# Antibody Fv variants against a bacterial DUF192 domain-containing protein

Target, a bacterial DUF192 domain-containing protein: MVLEPEGAPPVEVRVEVADTPAARQRGLMFRRHMPRDAGMLFIFPRAEPRSFWMRNTFLALDILFIGADRRVVGVVEHASPLTDDSRAVEADSQYVLEVHAGFARTHSLSTGTPVRFTGLPEE

Starting Fv, numbered sequentially along each chain: VH: EVQLVESGGGLVQPGGSLRLSCAASGFTFRYYDMTWVRQAPGKGLEWIGYIHLGSSRAYYASWAKSRSTISRDTSKNTVYLQMGSLRAEDMAVYYCARQDGTNSGYADAWGQGTTVTVSS VL: AIRMTQSPSSFSASTGDRVTITCQASESISGALSWYQQKPGKAPKLLIYYADLLESGVPSRFSGSGSGTDFTLTISSLQPEDFATYYCAQVTDDETIQLVFGGGTKVEIK

The two are predicted to dock like this:
Amino acid sequence: MVLEPEGAPPVEVRVEVADTPAARQRGLMFRRHMPRDAGMLFIFPRAEPRSFWMRNTFLALDILFIGADRRVVGVVEHASPLTDDSRAVEADSQYVLEVHAGFARTHSLSTGTPVRFTGLPEE
Amino acid sequence: EVQLVESGGGLVQPGGSLRLSCAASGFTFRYYDMTWVRQAPGKGLEWIGYIHLGSSRAYYASWAKSRSTISRDTSKNTVYLQMGSLRAEDMAVYYCARQDGTNSGYADAWGQGTTVTVSS
Amino acid sequence: AIRMTQSPSSFSASTGDRVTITCQASESISGALSWYQQKPGKAPKLLIYYADLLESGVPSRFSGSGSGTDFTLTISSLQPEDFATYYCAQVTDDETIQLVFGGGTKVEIK
Repeated sequence: MVLEPEGAPPVEVRVEVADTPAARQRGLMFRRHMPRDAGMLFIFPRAEPRSFWMRNTFLALDILFIGADRRVVGVVEHASPLTDDSRAVEADSQYVLEVHAGFARTHSLSTGTPVRFTGLPEE
Repeated sequence: EVQLVESGGGLVQPGGSLRLSCAASGFTFRYYDMTWVRQAPGKGLEWIGYIHLGSSRAYYASWAKSRSTISRDTSKNTVYLQMGSLRAEDMAVYYCARQDGTNSGYADAWGQGTTVTVSS
Repeated sequence: AIRMTQSPSSFSASTGDRVTITCQASESISGALSWYQQKPGKAPKLLIYYADLLESGVPSRFSGSGSGTDFTLTISSLQPEDFATYYCAQVTDDETIQLVFGGGTKVEIK
């Protein structure tokens, strides 16, 4: 997938897709290593407010919430490893991207950033 | 810490209605889906429906949809179940529960339930 | 519609026994399965999520296993407080049947 921040170079992320209840519940739990340009893309059946936790998650992550219009609607930076507290944003999201902590700041990713899914069906 | 307290149960007549409350405390209420589950005497657990976090959008089991309303009042940290056209088979203990996890899949906190008796 | 079948429906056991309860989904659910304990007159309590992960505060004698369609709850050494009914449950993306419970397994004292 590609994120296109205003005033910065486009960013390509290699994503593992979680589009079933089981895959989304598992997420990145127990992962000790992930390439710096990799992430996980969560796909939900509809746009709703989403809540994410860091239970059993060793990696520190940035969590990008993406609306049905394929624009970032919220960012949670530096979600701490191994915490049970859920993180949420009020805006509706149909897609959520998890990447290494600091990724969003490094690449100037913020609310309104357009996103393109490469290798997925366009709808 | 996390507490859910159901109320509003009691004796109702066939064809009547119920309005149950679930008061929540000890967590950030708007971050969690809230669900209603019932259990008839001597029977298993039956999902009724849930209300989605951060919104008033509710979803129902097919059998409950035509006669049930689930709502929340975030200012009172309270979830409601309203059900009409009650029958003998609606006699049950009604539980509310908090759903947690990335897909809101686990009912990790439950109330003690409120009993609804349907008799004529 | 997805169905969850638990077996056995009930059985008797003694303190110290190894107990095994099974749950079968009508179609593959990978690891989207949880286990709940319910004591008489009490609300259900979450024991295990994602098939094999213990909820906080649950004793280590409880374990879950399985993937796909076949799942197992094991109690390695049954304690007096473990006599209860156990339910498996699945989460779906279907808004009309989001949470699907098994029929329950009652563990009784011998």

All structures and effects on binding described here came from computation rather than experiment.

## 1. VL S30E

VL S30, in CDR-L1, only grazed target A22. With glutamate there, predicted binding was improved, and this variant became the reference. E30 hydrogen-bonded to target T20 and packed against A22, so its extra reach probably helped. VL E95 also gained a salt bridge with target R46.

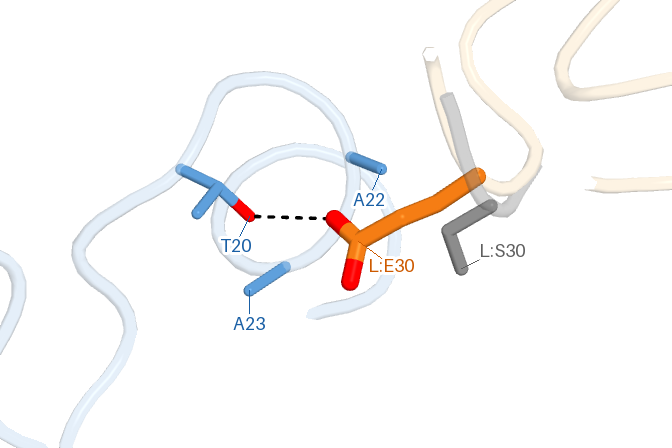
VL S30E near target T20, A22 and A23, with the old side chain gray, the new one orange and target residues blue. Only one of the repeated predictions is pictured each time, with dashes for its possible hydrogen bonds; some don't hold up in repeat predictions, and the text doesn't count them.

## 2. VH N103S and VL Y50R

VH N103 (CDR-H3) lightly touched target P21, R24, Q25 and S51, while VL Y50 (CDR-L2) packed against target A22, Q25 and R26. The pair gave a large predicted loss and was discarded. No reliable complex was modelled. Placing arginine beside target R26 may have been unfavorable, but neither change was tested alone.

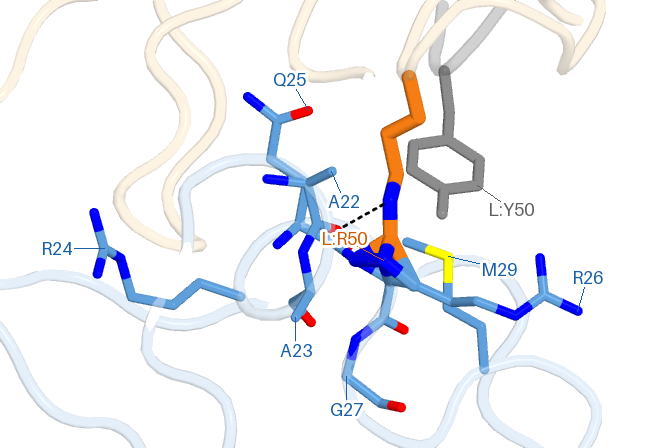
VL Y50R near target A22, Q25 and R26.

## 3. VH Y106Q

VH Y106, in CDR-H3, lay against target Q25 and hydrogen-bonded to it. Computed binding fell sharply, and the tyrosine stayed. The variant could not be placed on the target with confidence, suggesting that this reference depended on the tyrosine's contacts.

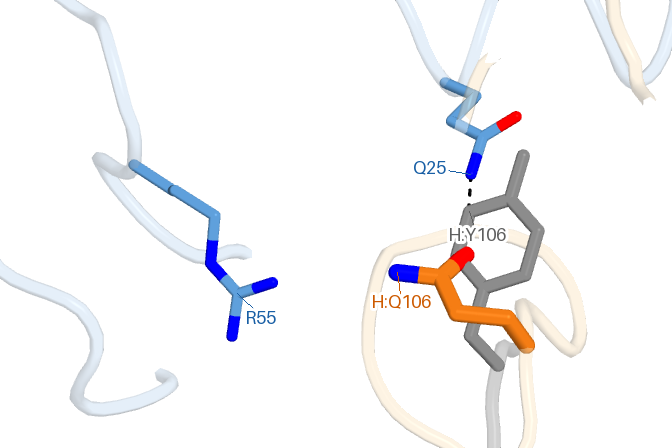
VH Y106Q with target Q25 and R55.

## 4. VH G54H and VL L53V

VH G54 (CDR-H2) brushed target E90, and VL L53 (CDR-L2) rested on target F30. This variant was predicted to bind worse and was not kept. H54 packed against E90 and V53 still reached F30, but VH R98 now lay near target R55. Repulsion between the arginines may have contributed, though it cannot be traced to either change.

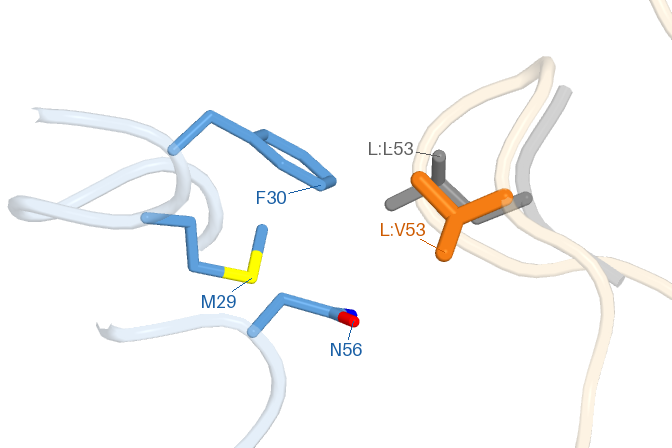
VL L53V near target M29, F30 and N56.

## 5. VH H52K

VH H52, in CDR-H2, packed against and hydrogen-bonded to target E48. Lysine brought a large predicted gain and entered the reference. It formed a salt bridge with E48, packed along E48 and P49, and hydrogen-bonded to the P49 backbone. The charge pairing apparently outweighed the nearness of positively charged target R50.

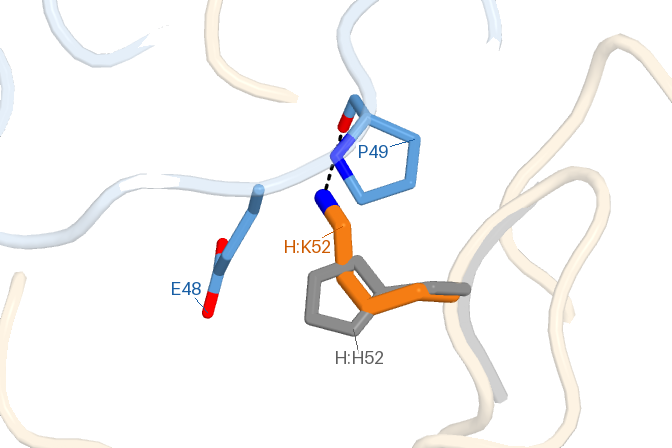
VH H52K with target E48 and P49.

## 6. VH Y32V and L53H

VH Y32 (CDR-H1) packed against target S86, and VH L53 (CDR-H2) covered target P49, R50, S51, A88 and E90. Predicted binding was greatly reduced, so both changes were dropped. V32 scarcely reached S86, H53 lost A88 and E90, and the salt bridge from VH K52 to target E48 disappeared. These losses together may explain the result.

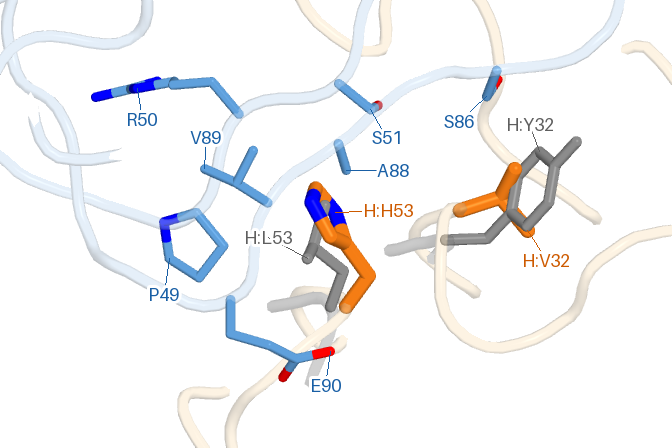
VH L53H and Y32V near target P49, S51, S86, A88 and E90.

## 7. VH R57Y

VH R57, in CDR-H2, formed a salt bridge with target D92 and a hydrogen bond to the A47 backbone. Computed binding went down, and arginine was retained. Tyrosine packed against target E48, P49 and D92 and hydrogen-bonded to D92, but the salt bridges from both VH 57 and K52 were gone. This acidic patch seemed to prefer positive charge to added packing.

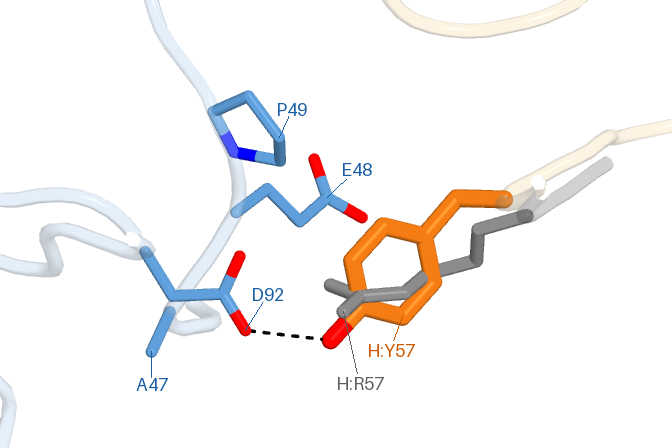
VH R57Y with target A47, E48, P49 and D92.

## 8. VL E95Y

VL E95, in CDR-L3, formed a salt bridge with target R46. The change produced a predicted loss and was rejected. Tyrosine packed against and hydrogen-bonded to target R46 and E48, while VH Y59 lost its own bond to E48. In this reference, the new contacts probably did not repay the lost charge pair and the disturbance nearby.

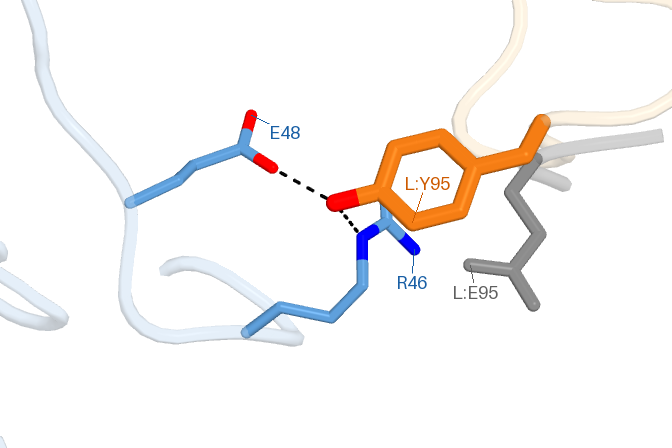
VL E95Y with target R46 and E48.

## 9. VH Y106H

In the current reference, VH Y106 hydrogen-bonded to target Q25 and packed against Q25 and W53. The histidine variant was predicted to bind much worse and was set aside. The smaller ring kept only the W53 contact, and was perhaps too short to span both residues.

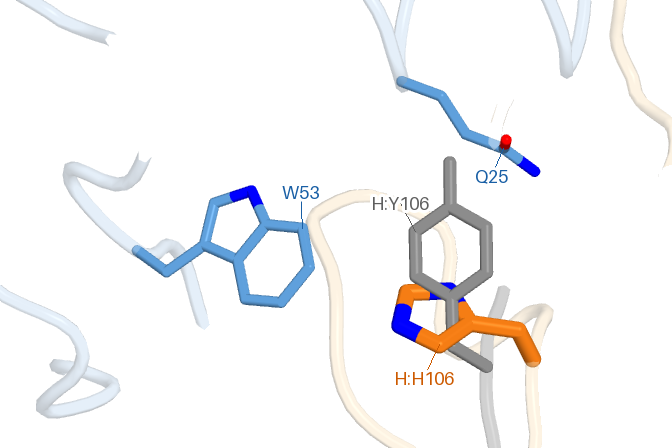
VH Y106H with target Q25 and W53.

## 10. VH L53R and N103L

VH L53 lay across target P49, R50, S51, A88 and E90, and VH N103 packed against target F44. A large predicted loss followed, leaving the reference as it was. The complex was too uncertain to yield contacts. Arginine may have clashed with target R50, but its effect cannot be separated from that of N103L.

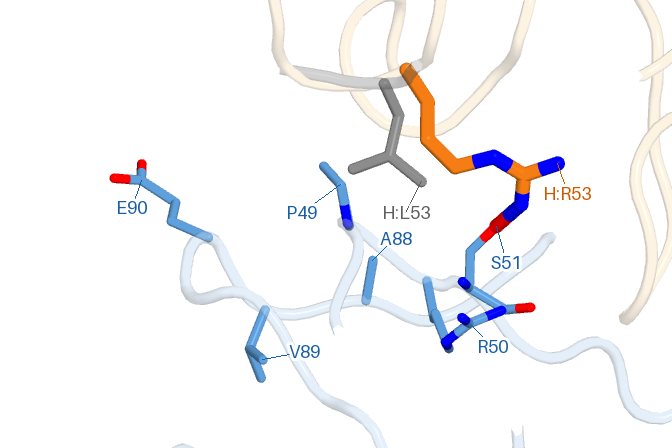
VH L53R near target P49, R50, S51, A88 and E90.

## 11. VL E30M and D93Y

VL E30 hydrogen-bonded to target T20 and packed against A22. VL D93 (CDR-L3) formed a salt bridge with target R24, packed against P21 and P45, and bonded through its backbone to R46. Computed binding dropped steeply, and neither change was kept. M30 only skimmed A22, and Y93 made no lasting contact. Removing both carboxylates likely weakened VL's hold on this region.

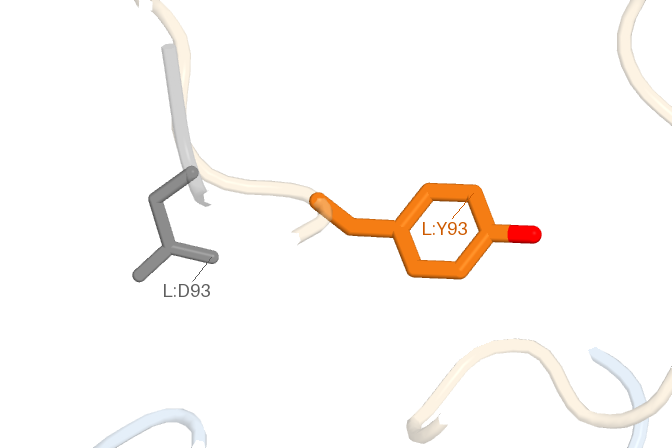
VL D93Y, with the old binder laid onto the new pose and no target residue close enough to draw.

## 12. VH G105Y and VL Y49D

VH G105 (CDR-H3) grazed target Q25. The framework residue VL Y49 packed against target W53 and R55 and hydrogen-bonded to N56. Predicted binding was much reduced, and the pair was discarded. Y105 made only glancing contacts, while D49 traded the tyrosine's interactions for a salt bridge with R55. Either the lost aromatic packing or added bulk in CDR-H3 could have been responsible.

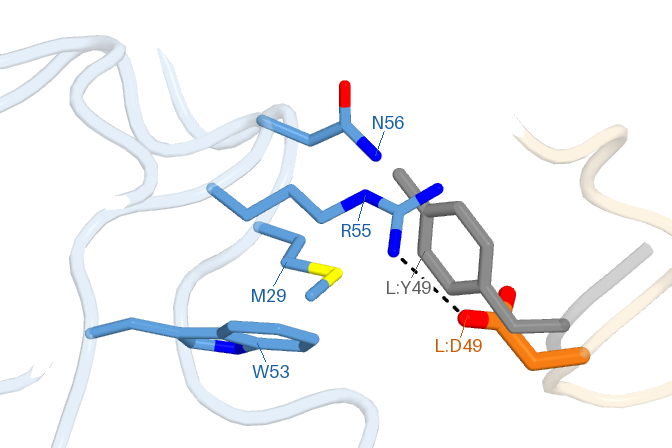
VL Y49D near target W53, R55 and N56.

## 13. VH D100V

VH D100, in CDR-H3, packed against target W53 and hydrogen-bonded to S86. The valine variant was predicted to bind better and became the reference. V100 kept the W53 contact, and VH Y31 gained a backbone hydrogen bond to target S86. A nonpolar side chain plausibly suited the tryptophan better than a carboxylate, which is costly to shield from water.

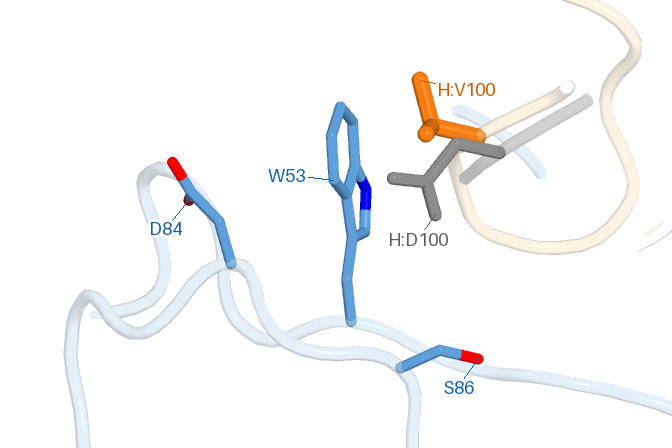
VH D100V with target W53, D84 and S86.

## 14. VL D52G

VL D52, in CDR-L2, had no persistent contact with the target. Predicted binding was essentially unchanged, and the change was not adopted. Glycine made no steady contact either, consistent with a position outside the interface.

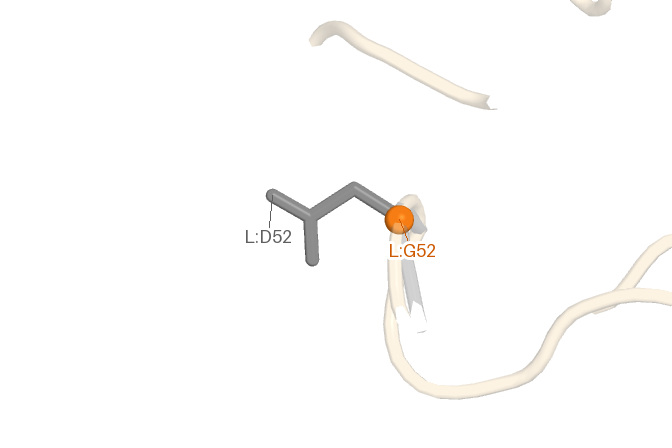
VL D52G, with no target residue close enough to draw.

## 15. VH Y106Q and VL E95Y

VH Y106 still packed against and hydrogen-bonded to target Q25, but VL E95 now only brushed target R46. Computed binding stayed about level, and the reference was retained. Q106 lightly touched target W53, Y95 grazed R46, and new backbone hydrogen bonds joined VH N103 to target S51 and VL D94 to target R46. Each change alone had given a predicted loss in an earlier reference. The new bonds may have compensated, or VH V100 may have made the interface more tolerant, but the contacts do not settle this.

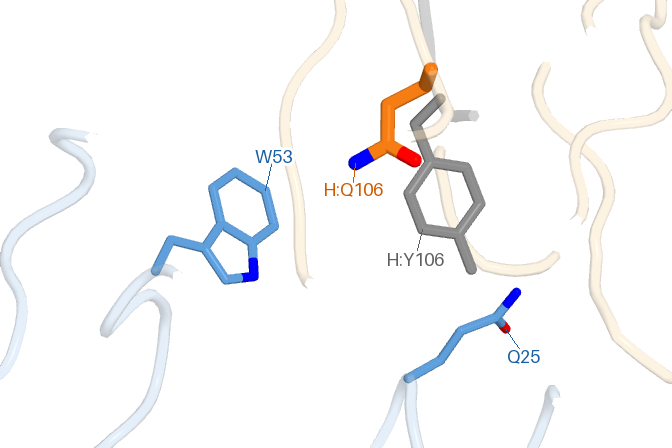
VH Y106Q with target Q25 and W53.

## 16. VH T102K and VL G31K

VH T102 (CDR-H3) packed against target F42 and F52, and VL G31 (CDR-L1) just reached target A22. Computed binding went up, and both changes joined the reference. K102 packed against target F42, F52 and W53, formed a salt bridge with E98, and bonded through its backbone to Q25. Its neighbors VH G101 and N103 gained hydrogen bonds to the backbone of target W53 and S51, whereas VL K31 remained marginal. Lysine's long aliphatic stem and charged tip appear suited to the site around VH 102, although neither change was isolated.

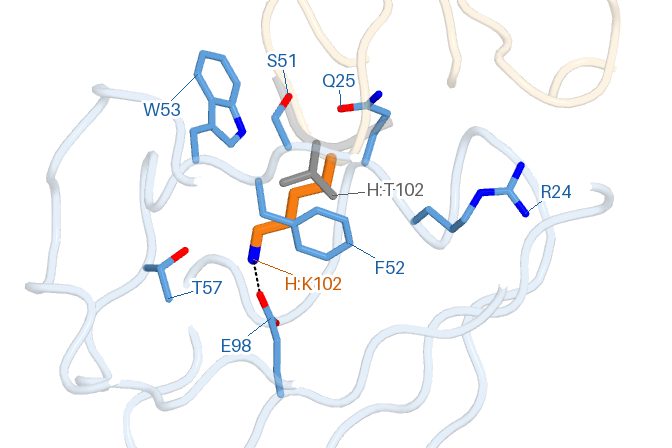
VH T102K near target Q25, F52, W53 and E98.

## 17. VH N103K

VH N103 packed against target F44 and R50 and hydrogen-bonded to S51. The result was a predicted loss, so asparagine stayed. K103 gave up those contacts and sat near target R46, while VH G101, K102 and S104 lost backbone hydrogen bonds to the target. Charge repulsion may have unsettled the loop.

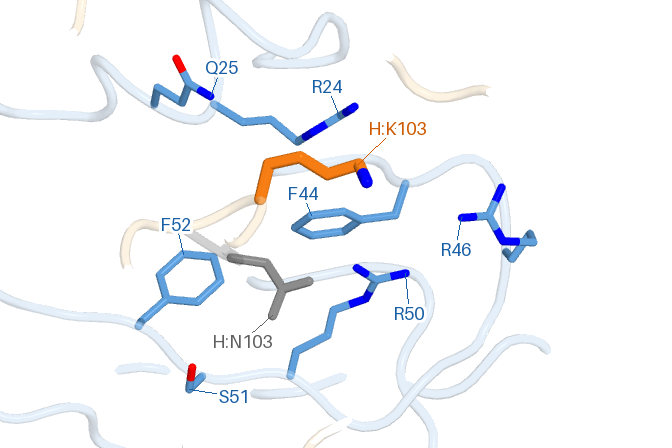
VH N103K near target F44, R46, R50 and S51.

## Final design and target preferences

Variant 16 was the best overall and was predicted to bind far better than the starting Fv. It carried VH H52K, D100V and T102K and VL S30E and G31K, and its interface was modelled with confidence.

Final sequence: VH: EVQLVESGGGLVQPGGSLRLSCAASGFTFRYYDMTWVRQAPGKGLEWIGYIKLGSSRAYYASWAKSRSTISRDTSKNTVYLQMGSLRAEDMAVYYCARQVGKNSGYADAWGQGTTVTVSS VL: AIRMTQSPSSFSASTGDRVTITCQASESIEKALSWYQQKPGKAPKLLIYYADLLESGVPSRFSGSGSGTDFTLTISSLQPEDFATYYCAQVTDDETIQLVFGGGTKVEIK

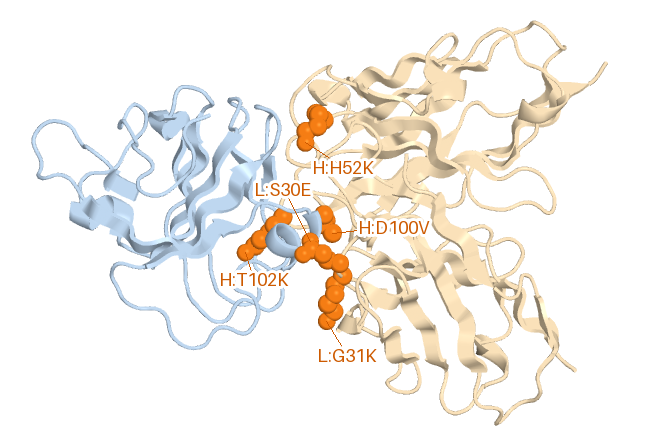
The whole final complex, with the target pale blue, the binder pale orange and side chains that differ from the start shown as orange spheres.

The predictions favor positive side chains at VH 52 and 57, paired with target E48 and D92, and an acidic one at VL 30, reaching target T20. In CDR-H3, they favor a nonpolar residue at VH 100 against target W53 and asparagine at VH 103 against S51. Lysine at VH 102 appears to fit between the target's aromatic residues and E98, though it was only tested with VL G31K. Tyrosine at VH 106, against target Q25 and W53, is the safer choice, with an importance that depended on the surrounding sequence.

The models also support keeping VL D93 opposite target R24, leucine at VH 53, and the tyrosines at VH 32, VL 49 and VL 50, although these were changed only in pairs. They generally disfavor trading an established salt bridge for aromatic packing, shrinking side chains that span several target residues, and placing positive charge near target R46.